# Ranking nanobody variants against a 5'-deoxynucleotidase

The target was a 5'-deoxynucleotidase from the TACK group.

Target sequence: MCIYLSKGFRICARFAVPNHLESLVKLWQYAAQLKAEERRGWKRLGLTRVESVADHSFGLAMLAWLEAERRKYDVGMVLKLALIHDLEEAITGDLTPADKRILGAPEVHRARRRAMDELIQNLPSNLRGSYRRLWTDLRLLRTKEALLVHELDKLEMAFQAARVGRRVGRTRVQGFFQSAAREIRDPELSRVLNQIAS

Starting nanobody sequence: EVQLLESGGGLVQPGGSLRLSCAASGFTVDDYIMSWVRQAPGKGPEWVSGIFKGLGLTYYADSVKGRFTISRDNSKNTLYLQMNSLRAEDTAVYYCARDLMMYSPGAAEYRGQGTLVTVSS

Predicted complex (target, then binder):
Amino acid sequence: MCIYLSKGFRICARFAVPNHLESLVKLWQYAAQLKAEERRGWKRLGLTRVESVADHSFGLAMLAWLEAERRKYDVGMVLKLALIHDLEEAITGDLTPADKRILGAPEVHRARRRAMDELIQNLPSNLRGSYRRLWTDLRLLRTKEALLVHELDKLEMAFQAARVGRRVGRTRVQGFFQSAAREIRDPELSRVLNQIAS
Amino acid sequence: EVQLLESGGGLVQPGGSLRLSCAASGFTVDDYIMSWVRQAPGKGPEWVSGIFKGLGLTYYADSVKGRFTISRDNSKNTLYLQMNSLRAEDTAVYYCARDLMMYSPGAAEYRGQGTLVTVSS
Repeated sequence: MCIYLSKGFRICARFAVPNHLESLVKLWQYAAQLKAEERRGWKRLGLTRVESVADHSFGLAMLAWLEAERRKYDVGMVLKLALIHDLEEAITGDLTPADKRILGAPEVHRARRRAMDELIQNLPSNLRGSYRRLWTDLRLLRTKEALLVHELDKLEMAFQAARVGRRVGRTRVQGFFQSAAREIRDPELSRVLNQIAS
Repeated sequence: EVQLLESGGGLVQPGGSLRLSCAASGFTVDDYIMSWVRQAPGKGPEWVSGIFKGLGLTYYADSVKGRFTISRDNSKNTLYLQMNSLRAEDTAVYYCARDLMMYSPGAAEYRGQGTLVTVSS
């Protein structure tokens, strides 16, 4: 079995890996791809060395943990949702709104579902149902936890947009603030967004 | 200028093997999602296989899984498709593509002119 550690670098060894540990190795490889996957939205502004999808997911998880505790939501569910919310991008790649418009929403949805199915098949069989349920809940906004994570996902993006705007000019990031404003309905989160965008 | 040049197609009997190559220029192949897309006569394009940027994990259409192997050689900036156990339904023009998204034949930002593979029975 080969373990892929970085771009163009791998370790190949012939040894017995217990079946239950194969899932651990595979999951780590997907996580490693997210660590290397730069967020295309910032790259399109001409920046080099921008946050990764994994960086964004960490920021989301930190915000989601805090808000779940304050709201007495299911913290474990919220953290899991934050960690998996973009996991399929380890296969599909990160897409900007312009990319999604070119490709079409049905095709993007189909590809994301297929990517998540691929990821889930690498998990221990007893966990596959719970991962699929969490991913589905998030896509369909079926729980208060999923809705919270969805809105915090947009707010995390807005925080990063404010940081990026200091480098490239506030006008160039207005679309990110506008996109977040369309998705955030929670009054407190909306107030924070308005202060970030001003 | 981005250019992709496929080669290695030809006539082969069922059960045979071919290796397709795609020489890339104007960009580094391991910085992008790269794929093979095929189009059979009278049909729409079909995504065949893809290799992700960076680590290079690989993915396959169900119709070719276990028979085809995608790879790349970063020192030669070249993408490959090893095709084994070929079947008549594999007859198609094969295109090398630089993709925006895995799995989709319509996601190609760039593609080559293609190389014809004919599997006659």

All structures and binding effects described here were computed, and none was measured.

Round 1. M101→I, in the binder's CDR3, ranked lower than the starting design (residues are numbered sequentially along each chain). The methionine had nestled among target residues T92, L95, L103, E107, V108 and A111, whereas the isoleucine variant could not be placed reliably. A long, flexible side chain probably suited this largely nonpolar patch better than a shorter one that branches near the backbone. The starting sequence remained the working design.

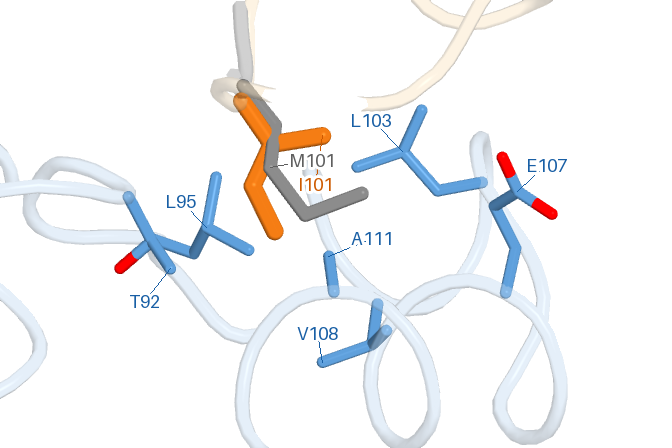
M101→I beside target T92, L95, L103, E107, V108 and A111, with the old side chain in gray, the new one in orange and target residues in blue. Here and below, any dashes link polar atoms that lie close in one sampled model; only those that persist from model to model count as bonds in the text.

Round 2. With Y103→T, also in CDR3, the modelled interaction got much weaker. The tyrosine had lain against I91, R114 and A115 on the target's helices, and no dependable pose emerged with threonine. An aromatic ring can cover both nonpolar side chains and the hydrocarbon stem of an arginine, and threonine was probably too small to span that surface. The mutation was dropped.

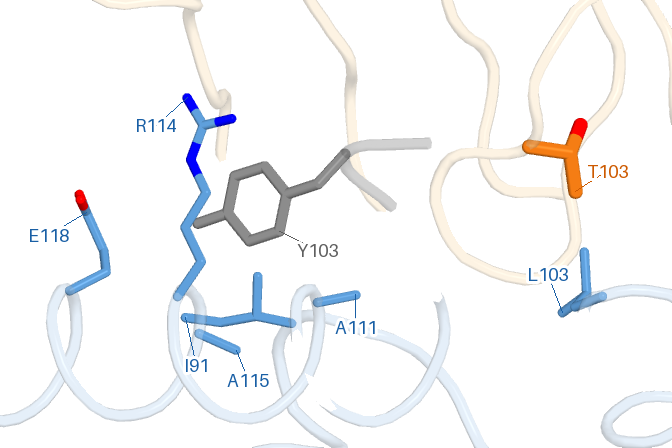
Y103→T, overlaid on the earlier design's pose, with target I91, A111, R114 and A115 among the residues drawn.

Round 3. G106→K in CDR3 left the ranking about the same. The glycine had only grazed target L103, while the lysine rested against target E107 and the binder's neighboring A107 met target L103. Elsewhere, binder D31 lost its salt bridge to target K7, and binder L55 drew away from target Y4 and L5. These gains and losses may have offset each other, and the working design kept its glycine.

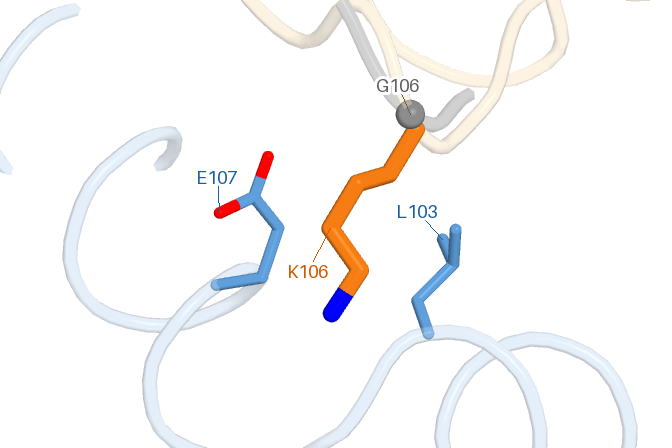
G106→K with target L103 and E107.

Round 4. The pair K53→N + Y103→F ranked far lower. In CDR2, K53 had formed a salt bridge with target E37, which a neutral asparagine cannot reproduce. In CDR3, phenylalanine retained the ring that had covered target I91, R114 and A115 but lacked the hydroxyl. The variant had no trustworthy pose, and this round alone could not divide the blame between the mutations. The pair was set aside.

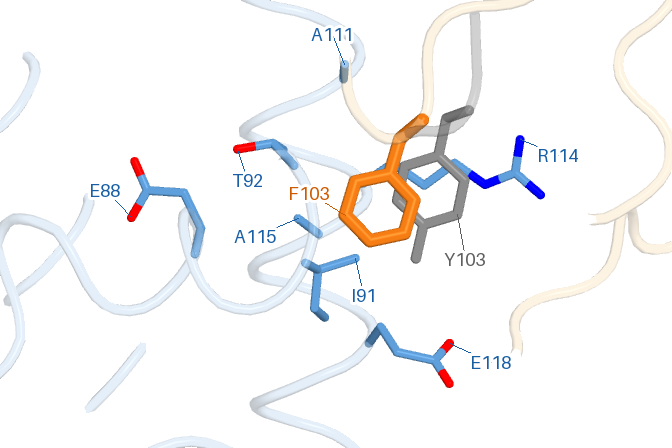
Y103→F, overlaid on the earlier design's pose, near target residues including I91, A111, R114 and A115.

Round 5. L55→T + Y59→F, both in CDR2, made little difference to the modelled interaction. The leucine had touched target Y4, L5, S6, A32 and Q33, whereas the smaller threonine kept to Q33 and formed a hydrogen bond with it. Phenylalanine at binder position 59 preserved the tyrosine's contacts with target I91 and E118 and added target Y30. The salt bridge from binder D31 to target K7 disappeared. The new contacts may have compensated for the lost ones, and neither mutation was carried forward.

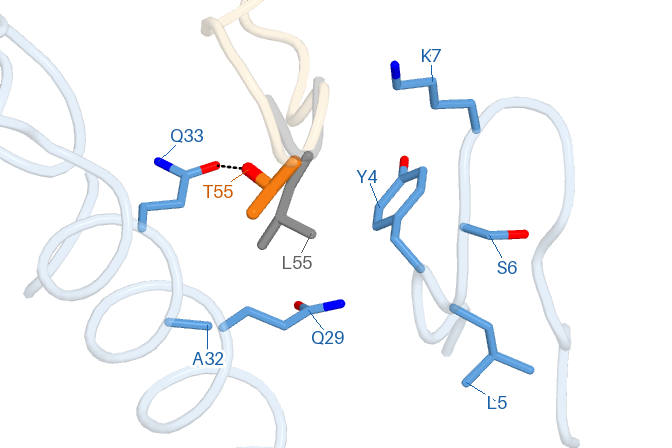
L55→T with target Y4, L5, S6, K7, Q29, A32 and Q33.

Round 6. The modelled interaction weakened with G54→Q. This CDR2 glycine had just brushed target K7 and G8, and the position of the glutamine variant was uncertain. Glycine takes up little room and permits backbone angles that other residues disfavor, so either crowding or strain in the loop could have been responsible. The glycine stayed.

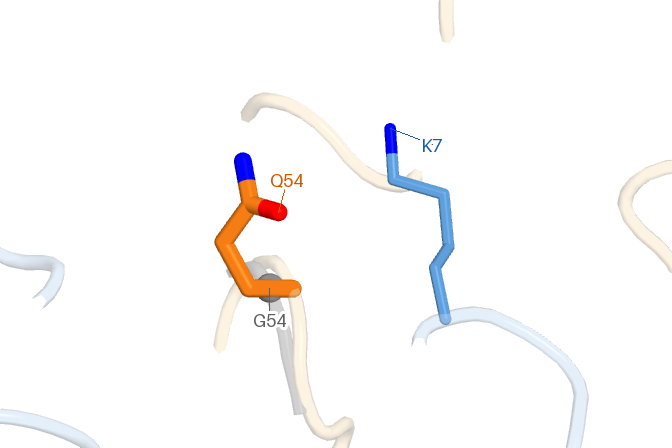
G54→Q next to target K7.

Round 7. D31→E in CDR1 ranked about level with the working design. The aspartate had made a salt bridge with target K7, but the longer glutamate found no lasting partner despite carrying the same charge. Binder W47 gained contact with target R114 and binder Y59 with target Y30, while binder L55 lost target L5. The salt bridge therefore seemed either modest in value or easily compensated. The mutation was not kept.

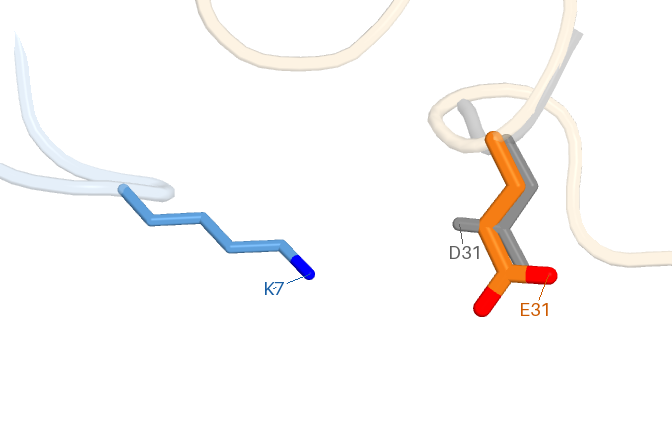
D31→E next to target K7.

Round 8. D30→S + Y103→F ranked higher and became the working design. In CDR1, the aspartate had leaned on target K7 and formed a salt bridge with it, while the serine made no persistent contact. In CDR3, phenylalanine held on to target I91, R114 and A115 and also reached A111. Binder L55 lost its contact with target L5. A less polar ring may have suited the helical patch better, although neither mutation was tested alone. Since Y103→F was tolerated here, K53→N became the likelier cause of the drop in round 4.

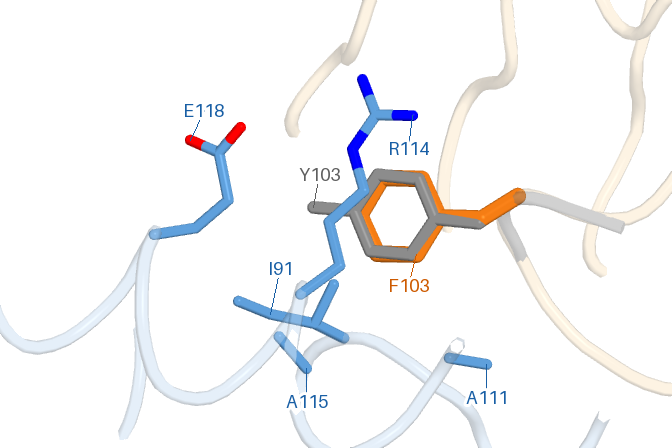
Y103→F with target I91, A111, R114, A115 and E118.

Round 9. S104→R in CDR3 ranked far below the new working design. The serine had sat against target E107 and hydrogen-bonded to it, and the arginine variant yielded no reliable pose. A positive charge beside a glutamate can look attractive, but a salt bridge needs suitable spacing. Arginine was probably too large for a gap that serine already bridged, and it was rejected.

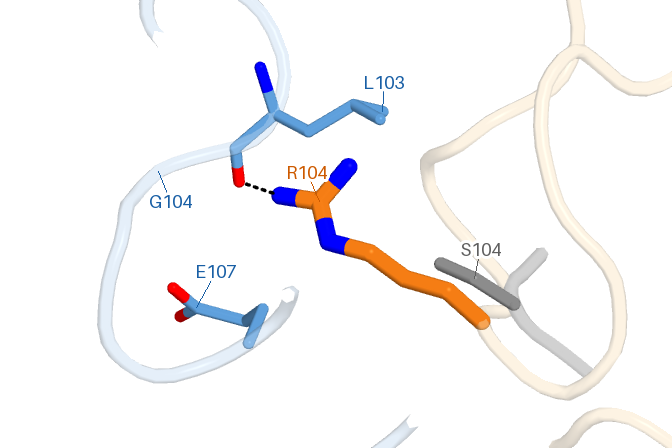
S104→R with target L103, G104 and E107.

Round 10. L100→Y in CDR3 made the modelled interaction weaker. In the working design, the leucine had only skimmed target R40, T92, L95 and D99. Tyrosine pressed against target D99 and L103, and binder E109 gained a salt bridge with target R40, but binder M101 lost contact with target E107. The ring may have disturbed the adjacent methionine, though the contacts did not clearly explain the decline. Leucine was retained.

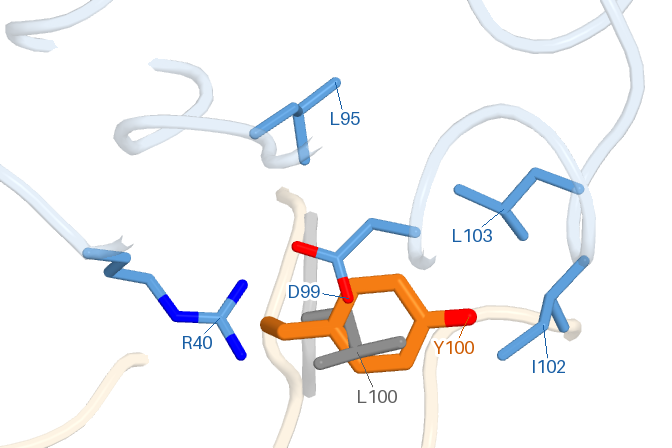
L100→Y with target R40, L95, D99, I102 and L103.

Round 11. With S104→K, the design ranked much lower. The mutation removed the hydroxyl that had bonded to target E107, and the variant could not be positioned with confidence. Lysine is slimmer than arginine but still long, so the result strengthened the inference that size mattered more here than complementary charge. The working design was unchanged.

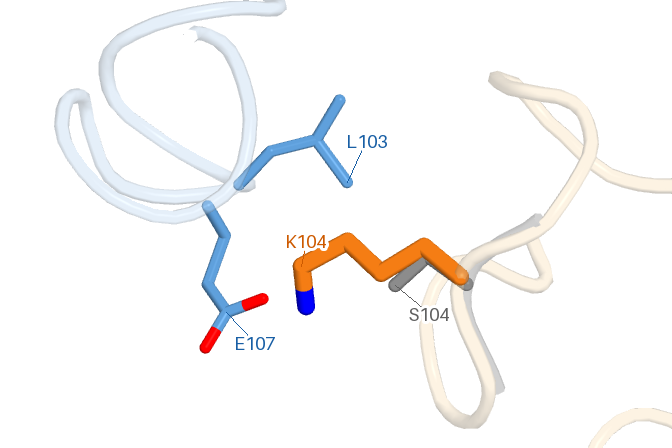
S104→K with target L103 and E107.

Round 12. The ranking hardly moved with L57→F in CDR2. The leucine had lain along target Q29, Y30 and Q33, and phenylalanine maintained those contacts while extending to target Y4. Across the interface, binder M101 lost contact with target T92. The site apparently accepted either hydrophobic side chain without a clear preference, and the leucine stayed.

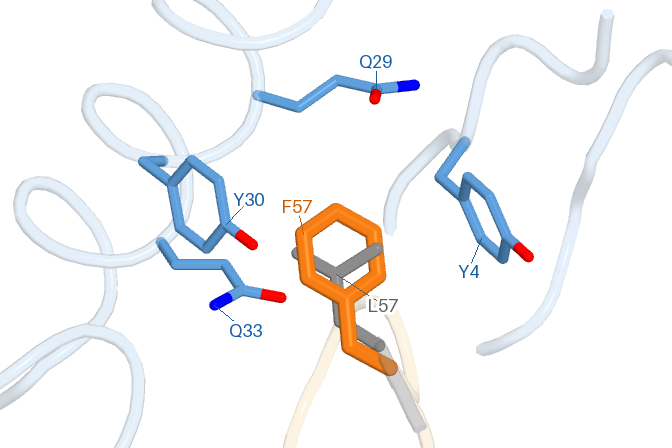
L57→F with target Y4, Q29, Y30 and Q33.

Round 13. L57→W weakened the modelled interaction sharply. Leucine's fit against target Q29, Y30 and Q33 gave way to an uncertain pose. Given that phenylalanine had been tolerated, the likely problem was the greater bulk of tryptophan's fused rings against this target helix. The mutation was discarded.

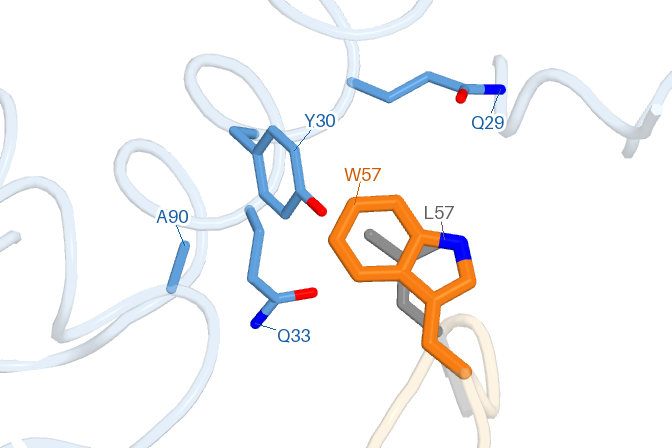
L57→W with target Q29, Y30, Q33 and A90.

Round 14. G106→K, now made in the design carrying D30→S + Y103→F, ranked higher. The glycine had been in glancing contact with target L103, and the lysine lightly touched both target L103 and E107. Binder L57 also gained contact with target Y4. Attraction between the lysine and the acidic E107 may have helped, but such light contacts did not explain the difference from round 3. The same mutation could evidently rank differently in a different background, and this time it joined the working design.

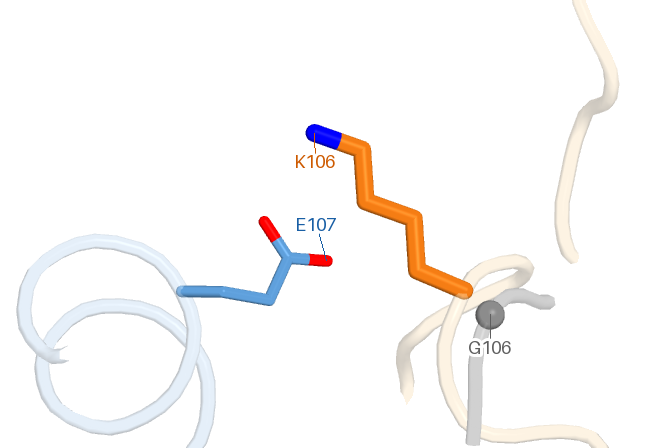
G106→K next to target E107.

Round 15. The modelled interaction got stronger with F52→N in CDR2. The phenylalanine had rested on target Q33, A90, I91 and G93, whereas asparagine formed hydrogen bonds to the backbone of target A90 and I91. Binder S30 gained a hydrogen bond to target K7, and binder K53 gained a backbone hydrogen bond with target Q33, although binder L57 lost its contact with Q33. The target's exposed backbone probably favored a small amide that could pair with it over a ring that merely covered it. The mutation was carried forward.

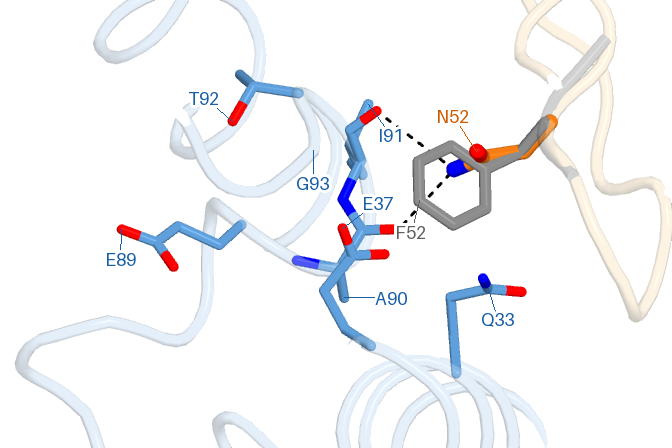
F52→N with target Q33, E37, E89, A90, I91, T92 and G93.

Round 16. S104→F ranked far lower than the working design. The ring lay against target L103 and E107 but could not replace serine's hydrogen bond to E107. Farther away, binder S30 and D31 lost their bonds to target K7, and binder L55 lost target S6, suggesting that the added bulk had shifted the nanobody. Large side chains, whether charged or aromatic, had all fared badly at this position, and serine was kept.

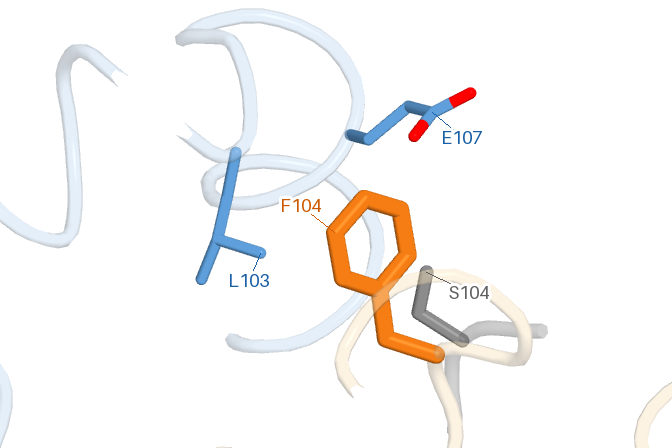
S104→F with target L103 and E107.

Round 17. Under L55→G + A107→R, the modelled interaction became much weaker. In CDR2, glycine gave up the leucine's contacts with target Y4, S6 and A32. In CDR3, where alanine had scarcely reached target L103, arginine lay against it and hydrogen-bonded to the backbone of target I102. Binder N52 exchanged its bond to the target's A90 backbone for one to Q33, and binder S30 and D31 both let go of target K7. The loss of CDR2 packing may have loosened that side, or the arginine may have tilted the binder, and the round could not separate these effects. Neither mutation was kept.

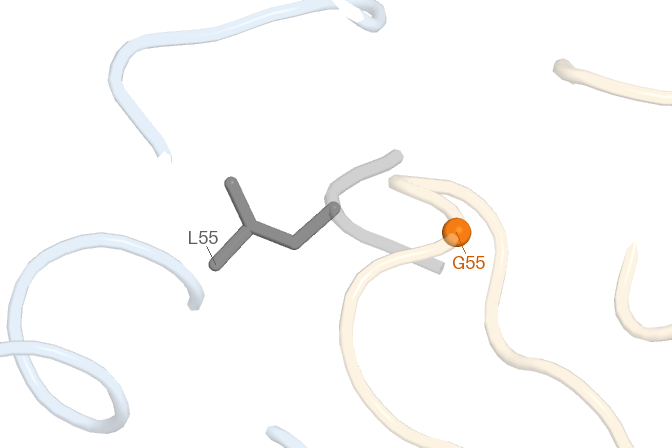
L55→G, with the old binder overlaid on the new pose and no target residue near enough to draw.

The best design overall was the working design from round 15. It carried D30→S + F52→N + Y103→F + G106→K, ranked far higher than the start, and had a confidently predicted interface.

Final nanobody sequence: EVQLLESGGGLVQPGGSLRLSCAASGFTVSDYIMSWVRQAPGKGPEWVSGINKGLGLTYYADSVKGRFTISRDNSKNTLYLQMNSLRAEDTAVYYCARDLMMFSPKAAEYRGQGTLVTVSS

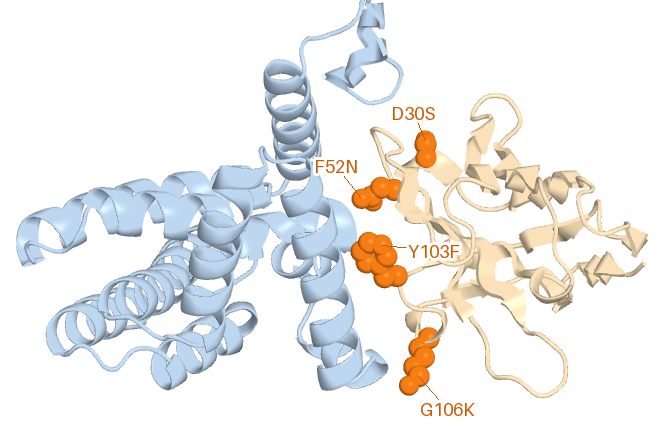
The whole final complex, with the target in pale blue, the binder in pale orange and the side chains that differ from the start as orange spheres.

Against this target, the predictions favored a CDR3 with a hydrophobic center. Flexible M101 fitted among target T92, L95, L103, V108 and A111, M102 paired its backbone with target T92, and an aromatic ring at binder position 103 covered target I91, A111, R114 and A115. Beside them, the preferred residues were a small serine at 104 that hydrogen-bonded to target E107, leucine over tyrosine at 100, and lysine at 106, whose benefit depended on the background.

In CDR2, the predictions favored asparagine at 52 to bond with the backbone of target A90 and I91, glycine at 54, and probably lysine at 53 opposite target E37. Position 57 accepted leucine or phenylalanine near target Y30. Paired mutations suggested keeping a side chain at 55 and an aromatic ring at 59, while the individual CDR1 salt bridges to target K7 appeared dispensable. The clearest changes to avoid, according to the predictions, were large side chains at binder position 104, tryptophan at 57 and loss of the ring at 103, followed by isoleucine at 101, glutamine at 54 and tyrosine at 100.